The target was urease subunit beta from Streptomyces coelicolor.

Target sequence: MIPGEILFADEPVAFNEGREAVRLTVLNTADRPVQVGSHYHFAEANPGLEFDRAAAHGRRLDIAAGTAVRFEPGIPVDVRLIPLAGARVVVGLRGATGGALDA

Starting nanobody, numbered sequentially along the chain: EVQLLESGGGLVQPGGSLRLSCAASGFTISDYYMSWVRQAPGKGPEWVSGIGQDQDKIYYARSVKGRFTISRDNSKNTLYLQMNSLRAEDTAVYYCARYDPVFYNPPRRRPYEYRGQGTLVTVSS

Co-folded model of the target and the binder:
Amino acid sequence: MIPGEILFADEPVAFNEGREAVRLTVLNTADRPVQVGSHYHFAEANPGLEFDRAAAHGRRLDIAAGTAVRFEPGIPVDVRLIPLAGARVVVGLRGATGGALDA
Amino acid sequence: EVQLLESGGGLVQPGGSLRLSCAASGFTISDYYMSWVRQAPGKGPEWVSGIGQDQDKIYYARSVKGRFTISRDNSKNTLYLQMNSLRAEDTAVYYCARYDPVFYNPPRRRPYEYRGQGTLVTVSS
């Protein structure tokens, strides 16, 4: 991917949808607001945000493309994270005859 | 009904210590993210510290980290703030606050639901 490129999620990844969603509580411990966009790799968000970064690895906010969440200092926000776009569909067996996966 | 009652404020010299208490009624304190917020004269509210639900996740604003300690006693349903090495800039009315655990959904719920009336801390020679 080109650094700075805006990725549009025109085709949402169907990889274990509801089952792969992770819910985290995020607390901004900094002294100013932090904003995180929909396409950002959440595990790399501003260090002032406290949350389980291992659980956030490979994931982004489950919000509309081109939008963001603003984390105010000291206010916990529960967010839902989903896998980053482009992941293969492991549950391609959902349409077993469709051939989403070689298996 | 939810009630929060802060106490333990007073006049203290710089470098001194004070312990604030927040007695909660109408809910179980360990079920919620609880925080201390302060408001200095002529300024807006400033988050100080928070303590999480089951894991006692504890957070501090950078201005108080290393000097203040948040804790709670679940058997007394009471939140505490131990303030050490106090400075003049710590002068404020201190409130405890209960945070409703809400999942992020548009439209979003309000972040603060309940505060007590506060307790005044004055740090002065």
């Amino acid at each position: 991917m080109i650094p700075g490129e805006i990725l549009f999620a025109d085709e949402p990844v169907a990889f274990n949808e509801g089952r792969e969603a992770v819910r985290l509580t995020v607390l901004n411990t900094a002294d100013r607001p932090v904003q995180v966009g929909s396409h950002y790799h959440f595990a790399e968000a501003n260090p002032g945000l406290e949350f389980d970064r291992a659980a956030a690895h490979g994931r982004r906010l489950d919000i509309a493309a081109g939008t963001a969440v603003r984390f105010e200092p000291g206010i916990p926000v529960d967010v839902r994270l989903i896998p980053l776009a482009g992941a293969r569909v492991v549950v391609g067996l959902r349409g077993a005859t469709g051939g989403a996966l070689d298996a | 009904e939810v009630q929060l009652l802060e106490s333990g404020g007073g006049l203290v010299q710089p470098g001194g210590s004070l312990r604030l208490s927040c007695a909660a009624s109408g809910f179980t304190i360990s079920d919620y993210y609880m925080s201390w917020v302060r408001q200095a004269p002529g300024k807006g509210p400033e988050w100080v510290s928070g303590i999480g639900q089951d894991q006692d996740k504890i957070y501090y604003a950078r201005s108080v980290k290393g000097r203040f300690t948040i804790s709670r006693d679940n058997s007394k349903n009471t939140l505490y703030l131990q303030m050490n090495s106090l400075r003049a800039e710590d002068t404020a009315v201190y409130y405890c606050a209960r945070y409703d655990p809400v999942f992020y959904n548009p439209p979003r719920r309000r972040p603060y639901e309940y505060r007590g009336q506060g307790t005044l801390v004055t740090v002065s020679s």

All structures and binding outcomes were computed predictions, and none was checked by experiment.

## Mutant 1: positions 102 and 103

Val102→His + Phe103→Glu ranked about level with the starting nanobody, which remained the working design. In the binder's CDR3 loop, Val102 had grazed target Asp78, while Phe103 had rested against target Arg23, Asp78 and Arg80. The mutant could not be placed reliably, but the unchanged ranking suggested that the ring at 103 was dispensable.

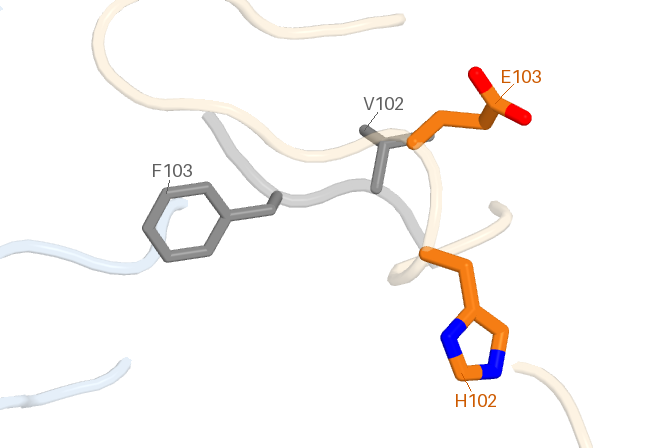
Val102→His + Phe103→Glu, with old side chains in gray overlaid on the new pose in orange; target residues, otherwise blue, are too distant to appear. Dashes in these pictures mark polar contacts in a single prediction; the text follows the consensus of the predictions, so the two can differ.

## Mutant 2: positions 33 and 104

Predicted binding was weaker with Tyr33→Val + Tyr104→Ile, and the pair was dropped. Tyr33 in CDR1 had lain against target Leu27 and Pro76. Tyr104 in CDR3 had touched target Val69 and Val77 and formed a backbone-to-backbone hydrogen bond with target Asp78. Smaller, branched side chains may have covered this hydrophobic surface less well, although no dependable pose emerged to show it.

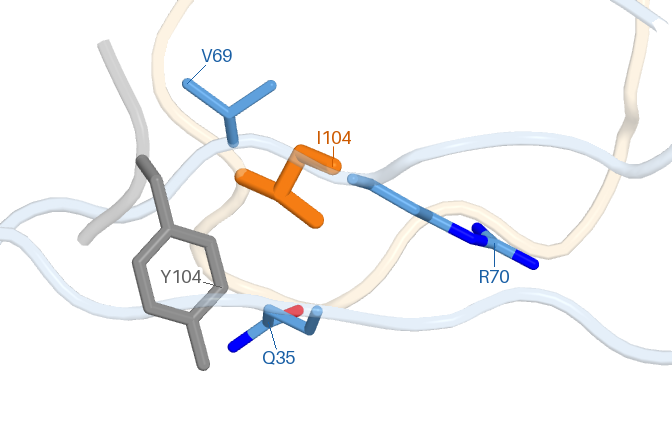
Tyr104→Ile near target Gln35, Val69 and Arg70, with the old binder overlaid on the new pose.

## Mutant 3: positions 29, 58 and 102

Ile29→Phe + Ile58→Thr + Val102→Pro ranked worse and was set aside. Neither Ile29 in CDR1 nor Ile58 in CDR2 had held a steady target contact, and Val102 had only brushed target Asp78. With the mutant's placement uncertain, the contacts did not explain the loss.

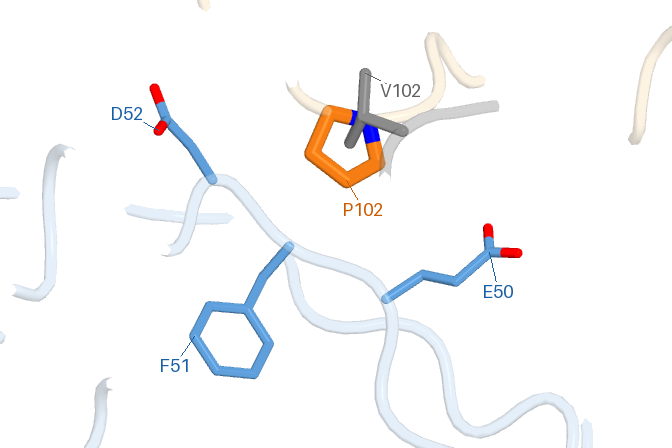
Overlay of Val102→Pro near target Glu50, Phe51 and Asp52.

## Mutant 4: positions 101 and 103

Pro101→Tyr + Phe103→Tyr left predicted binding about the same and was not kept. Whereas Pro101 in CDR3 had grazed target Asp78, Tyr101 lay against target Pro76 and Val77 and hydrogen-bonded to their backbone. Tyr103 hydrogen-bonded to target Arg23. The binder shifted and gained other CDR3 contacts, but its Tyr104 lost target Val69, Val77 and the backbone bond to Asp78. Gains and losses plausibly cancelled.

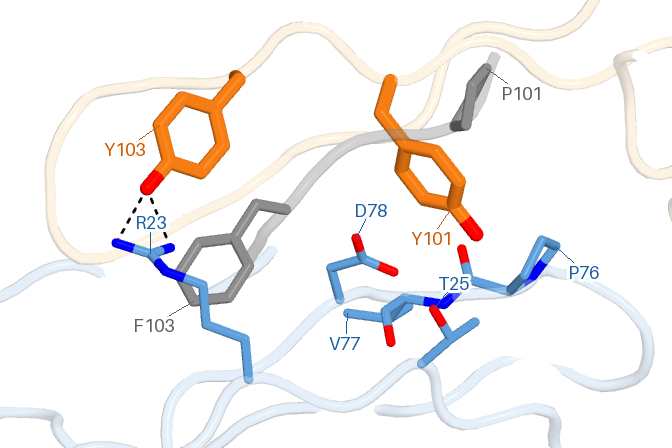
Overlay of Pro101→Tyr + Phe103→Tyr with target Arg23, Thr25, Pro76, Val77 and Asp78.

## Mutant 5: positions 109 and 112

With Arg109→Tyr + Tyr112→Gln, the modelled interaction got stronger, and this became the working design. Neither original CDR3 residue had engaged the target steadily. Tyr109 now reached target Val77, while Gln112 still had no steady partner. An aromatic ring suits a valine surface better than a charged group does, making Tyr109 the likelier contributor, though the changes were not tested separately.

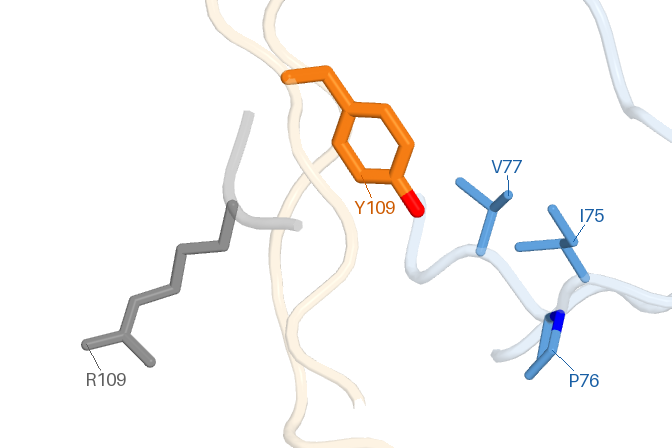
Overlay of Arg109→Tyr beside target Ile75, Pro76 and Val77.

## Mutant 6: positions 52, 99 and 111

Gly52→Met + Tyr99→Ile + Pro111→Ala was expected to enhance affinity, and all three changes were carried forward. In CDR2, Met52 reached target Leu27, where glycine had offered no side chain. In CDR3, Ile99 touched target Ile75 as well as the Pro76 that tyrosine had contacted, while Ala111 met target Ile75 more lightly than proline had.

The binder's Tyr33 and Val102 also gained hydrogen bonds to the backbone of target Gly74 and Pro76, respectively, although Phe103 lost target Arg80 and Tyr109 lost target Val77. A closer fit around the target's Gly74–Pro76 loop may have outweighed those losses.

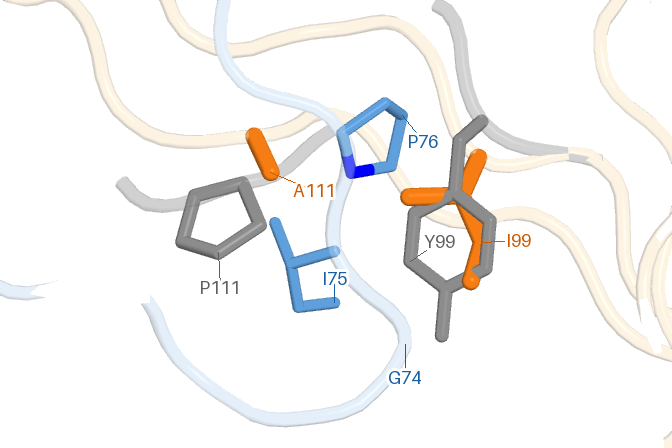
Overlay of Tyr99→Ile + Pro111→Ala with target Gly74, Ile75 and Pro76.

## Mutant 7: positions 54, 102 and 108

Asp54→Lys + Val102→Pro + Arg108→Gly weakened predicted binding and was discarded. Val102 had leaned on target Val77 and formed backbone hydrogen bonds with target Pro76 and Asp78. Proline, which lacks a backbone NH, made only glancing contacts. Binder position 54 had no steady partner and 108 only a marginal one, before and after. The pose shifted, taking the binder's Tyr33 and Met52 off target Leu27, a loss that new contacts along the target loop perhaps failed to repay.

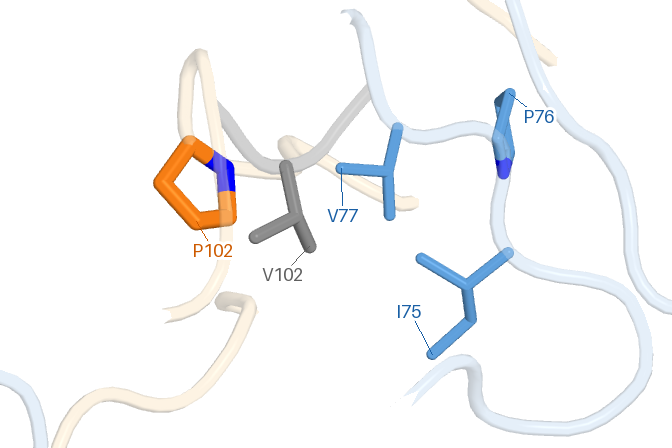
Val102→Pro beside target Ile75, Pro76 and Val77.

## Mutant 8: positions 33 and 105

Tyr33→Leu + Asn105→His ranked far worse, so the working design stood. Tyr33 had contacted target Leu27 and Pro76 and hydrogen-bonded to the backbone of target Gly74. Asn105 in CDR3 had bonded to target Asp62 and touched target Arg80. Leucine offers neither a ring nor a hydroxyl, a plausible cost, but the mutant had no reliable pose and histidine may also have contributed.

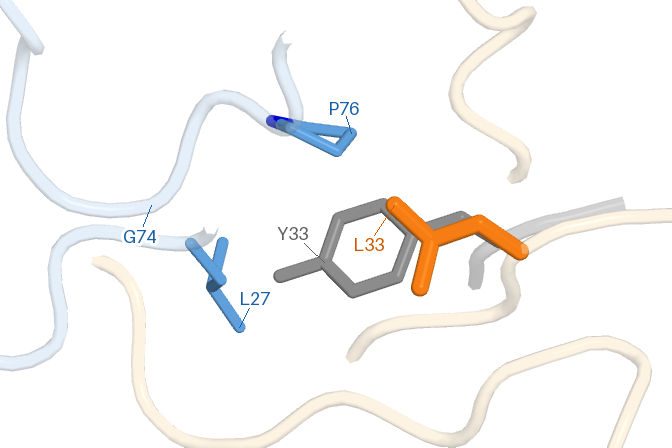
Tyr33→Leu with target Leu27, Gly74 and Pro76.

## Mutant 9: positions 55 and 102

The modelled interaction was essentially unchanged by Gln55→Thr + Val102→Pro, which was not adopted. Position 55 in CDR2 had no steady contact either way. Pro102 again gave up valine's backbone bonds, but this time the shifted pose brought the binder's Pro101 onto target Val77 and let Tyr104 bond to the backbone of target Asp62. Proline at 102 thus seemed tolerable when other contacts compensated.

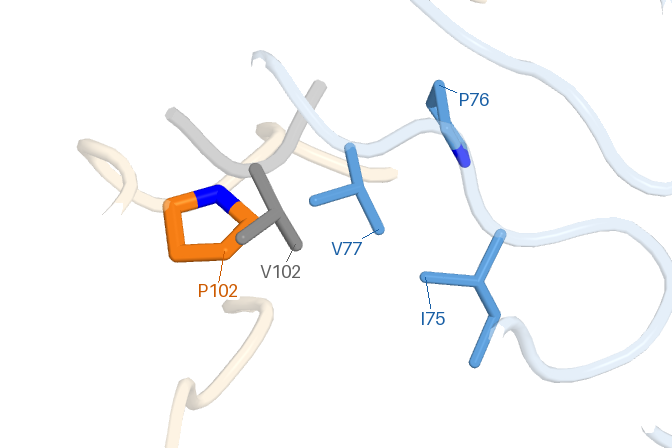
Val102→Pro with target Ile75, Pro76 and Val77.

## Mutant 10: positions 105 and 108

Asn105→Gly + Arg108→Gly was expected to reduce affinity and was left behind. Gly105 lost asparagine's contacts with target Asp62 and Arg80, and Gly108 lost a faint touch on target Pro3. The binder's Phe103 gained backbone bonds to target Asp78 and Val79, but Met52 left target Leu27 and Tyr104 left target Val69. Two glycines may also have made CDR3 more flexible and costlier to order.

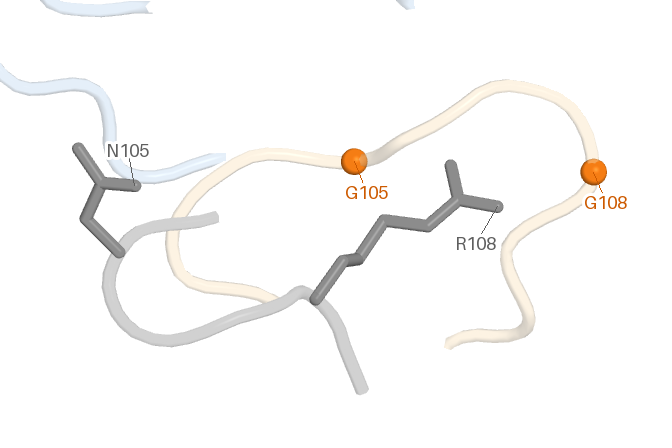
Overlay of Asn105→Gly + Arg108→Gly, with no target residue near enough to draw.

## Mutant 11: positions 52 and 104

Predicted binding was far weaker for Met52→His + Tyr104→Met, and neither change was kept. Met52 had covered target Leu27, a surface less suited to polar histidine. Tyr104 had touched target Val69 and paired with the backbone of target Asp78. Methionine could make the same backbone bond, so the ring may have helped position it. Without a trustworthy pose, both explanations remained tentative.

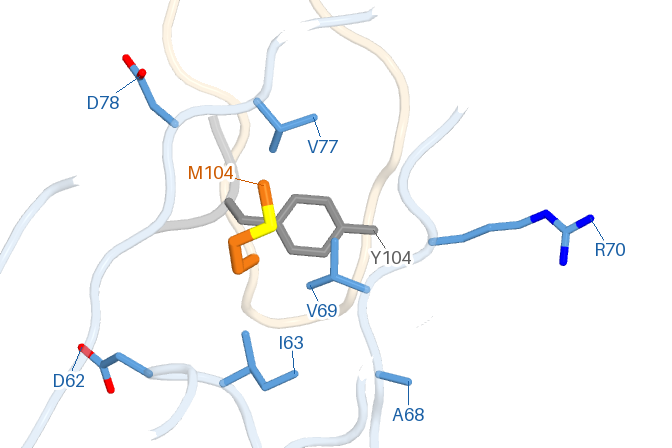
Tyr104→Met among target residues including Ile63, Val69, Val77 and Asp78.

## Mutant 12: positions 101 and 105

Pro101→Ile + Asn105→Ser ranked far better and became the working design. Both positions actually lost contact: Pro101 had rested on target Pro76 and Asp78, whereas Ile101 only skimmed target Ile75 and Pro76, and Ser105 gave up target Asp62 and Arg80.

Elsewhere, the binder's Ile99 and Val102 lost contacts with target Pro76, but Tyr109 regained target Val77 and hydrogen-bonded to the backbone of target Arg70. The benefit may therefore have been indirect, with CDR3 settling into a shape that seated Tyr109 better.

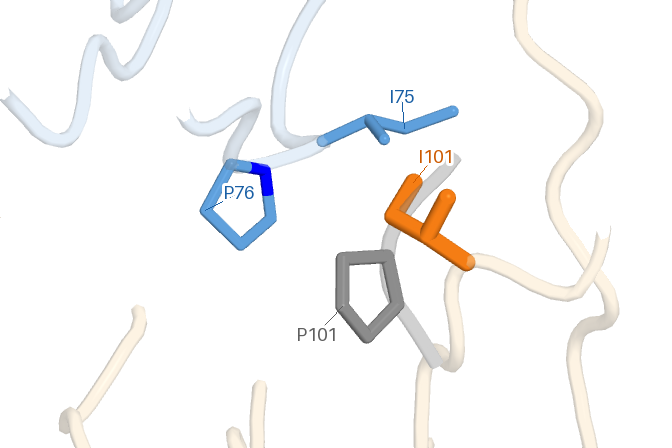
Overlay of Pro101→Ile beside target Ile75 and Pro76.

## Mutant 13: positions 53 and 99

Gln53→Pro + Ile99→Tyr made little difference to predicted binding, and the working design stayed. Position 53 in CDR2 had no steady contact in either form, and tyrosine at 99 met target Ile75 as isoleucine had. The binder's Tyr109 lost its bond to the backbone of target Arg70, suggesting that this bond alone was not decisive.

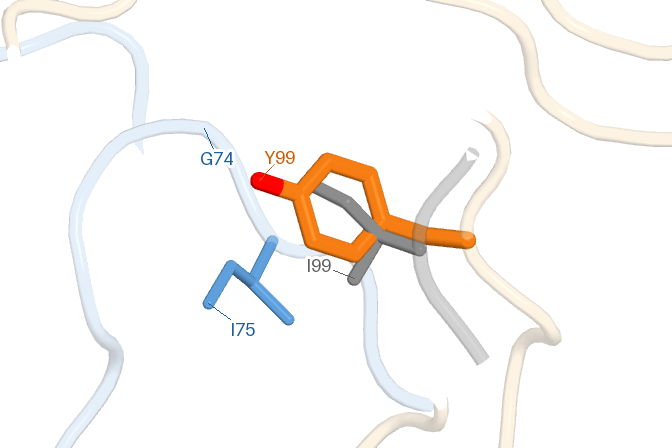
Ile99→Tyr beside target Gly74 and Ile75.

## Mutant 14: positions 52, 55 and 109

After Met52→Ile + Gln55→Gly + Tyr109→Arg, the modelled interaction got much weaker, and the mutant was dropped. Met52 had spanned target Thr25, Leu27 and Pro76. Tyr109 had lain against target Arg70 and Val77 and bonded to the backbone of target Arg70 and Glu72, while Gln55 had no steady partner. Isoleucine may have lacked methionine's reach, and arginine could have been repelled by target Arg70, but the new pose was too uncertain to tell.

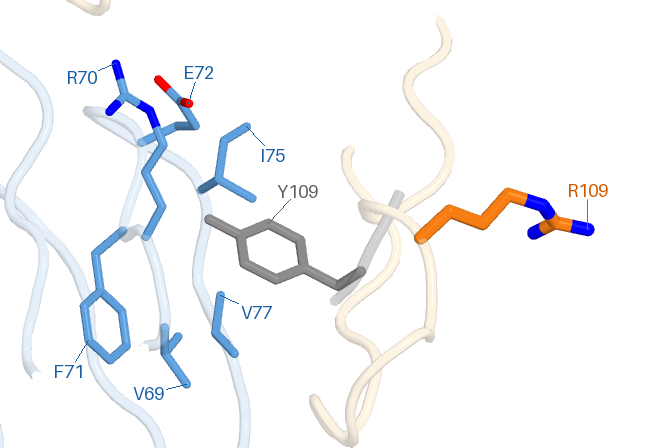
Tyr109→Arg among target Val69, Arg70, Phe71, Glu72, Ile75 and Val77.

## Mutant 15: positions 33 and 99

Tyr33→Trp + Ile99→Gln was expected to reduce affinity sharply and was not retained. Tyr33 had bonded to the backbone of target Gly74 and rested on target Pro76, with Ile99 against target Ile75. No reliable placement was found. Tryptophan is bulkier and lacks the hydroxyl, and glutamine would set a polar amide against a hydrophobic side chain, so either could have spoiled the fit.

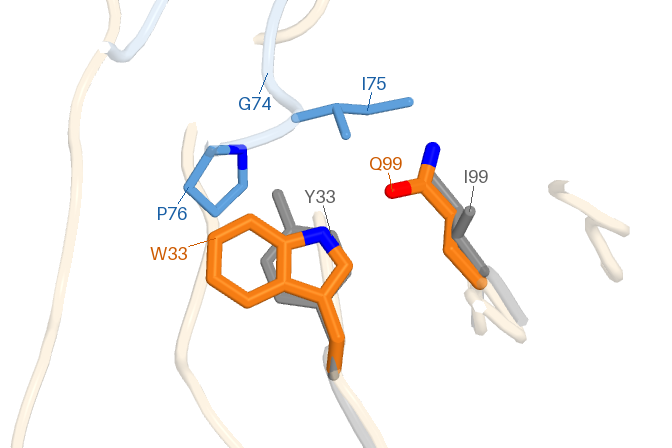
Overlay of Tyr33→Trp + Ile99→Gln with target Gly74, Ile75 and Pro76.

## Mutant 16: positions 105 and 111

Ser105→Asp + Ala111→Val ranked on a par with the working design and did not replace it. Binder position 105 remained without a steady partner. Val111 touched target Ile75 more lightly than alanine had, and the binder's Pro107 picked up target Ala68. Both changed sites appeared to allow some variation.

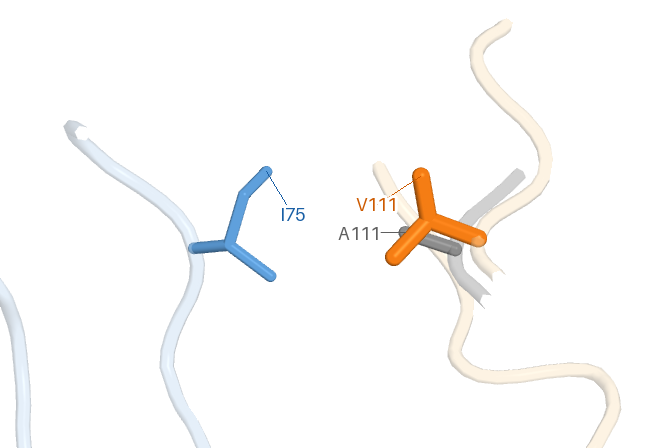
Ala111→Val next to target Ile75.

## Mutant 17: positions 99 and 110

Ile99→Tyr + Arg110→Lys gave weaker predicted binding and was set aside. Tyr99 kept the contact with target Ile75, and neither residue at CDR3 position 110 engaged the target steadily. The binder's Lys65 even gained contacts with target Ala100 and Ala103, so the contacts did not account for the decline. Since Tyr99 had been tolerated in mutant 13, Arg110 may have had an indirect role.

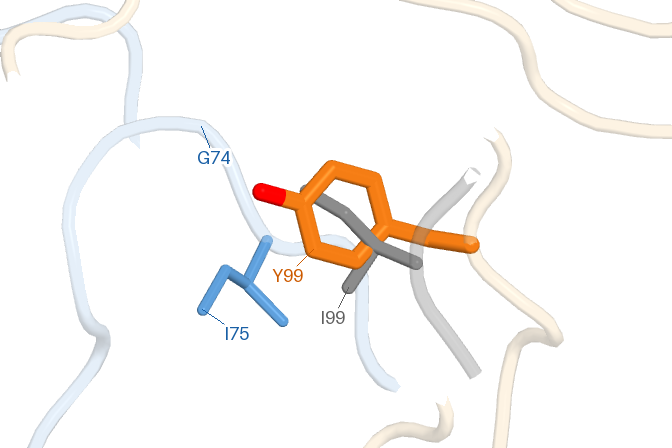
Ile99→Tyr with target Gly74 and Ile75.

## The resulting design

Mutant 12 was the best overall and ranked far better than the start, with a moderately confident predicted interface. It carried Gly52→Met + Tyr99→Ile + Pro101→Ile + Asn105→Ser + Arg109→Tyr + Pro111→Ala + Tyr112→Gln.

Final sequence: EVQLLESGGGLVQPGGSLRLSCAASGFTISDYYMSWVRQAPGKGPEWVSGIMQDQDKIYYARSVKGRFTISRDNSKNTLYLQMNSLRAEDTAVYYCARIDIVFYSPPRYRAQEYRGQGTLVTVSS

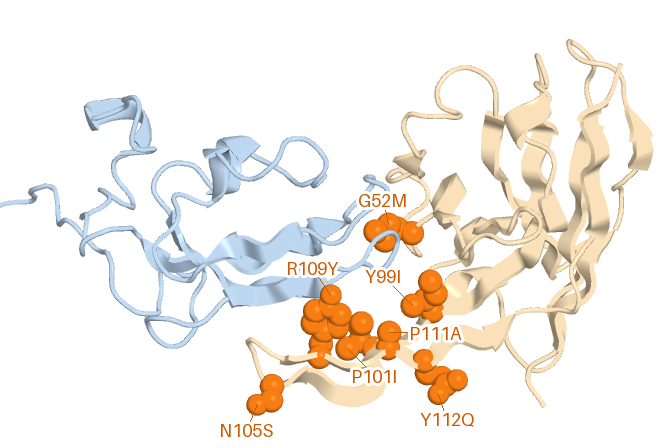
The whole final complex, with the target pale blue, the binder pale orange and side chains differing from the start as orange spheres.

The predictions favored a binder that covered the target's hydrophobic Leu27, Ile75, Pro76 and Val77 while hydrogen-bonding to nearby backbone. Tyrosine suited binder positions 33, 104 and 109, which bonded respectively to target Gly74, to Asp78, and to Arg70 and Glu72. A long, flexible methionine at 52 joined the binder's unchanged Trp47 and Tyr59 around target Leu27. Nonpolar Ile99 and small Ala111 met target Ile75, and the binder's Pro107 lay against target Ile63 and Val69.

Because every mutant combined changes, these preferences were inferences. The predictions argued against replacing those three tyrosines, putting histidine or isoleucine at 52, placing a polar amide at 99, or adding glycines to CDR3. They favored keeping the hydrophobic cover and its backbone bonds together, since new contacts gained at the expense of target Leu27 brought no predicted advantage.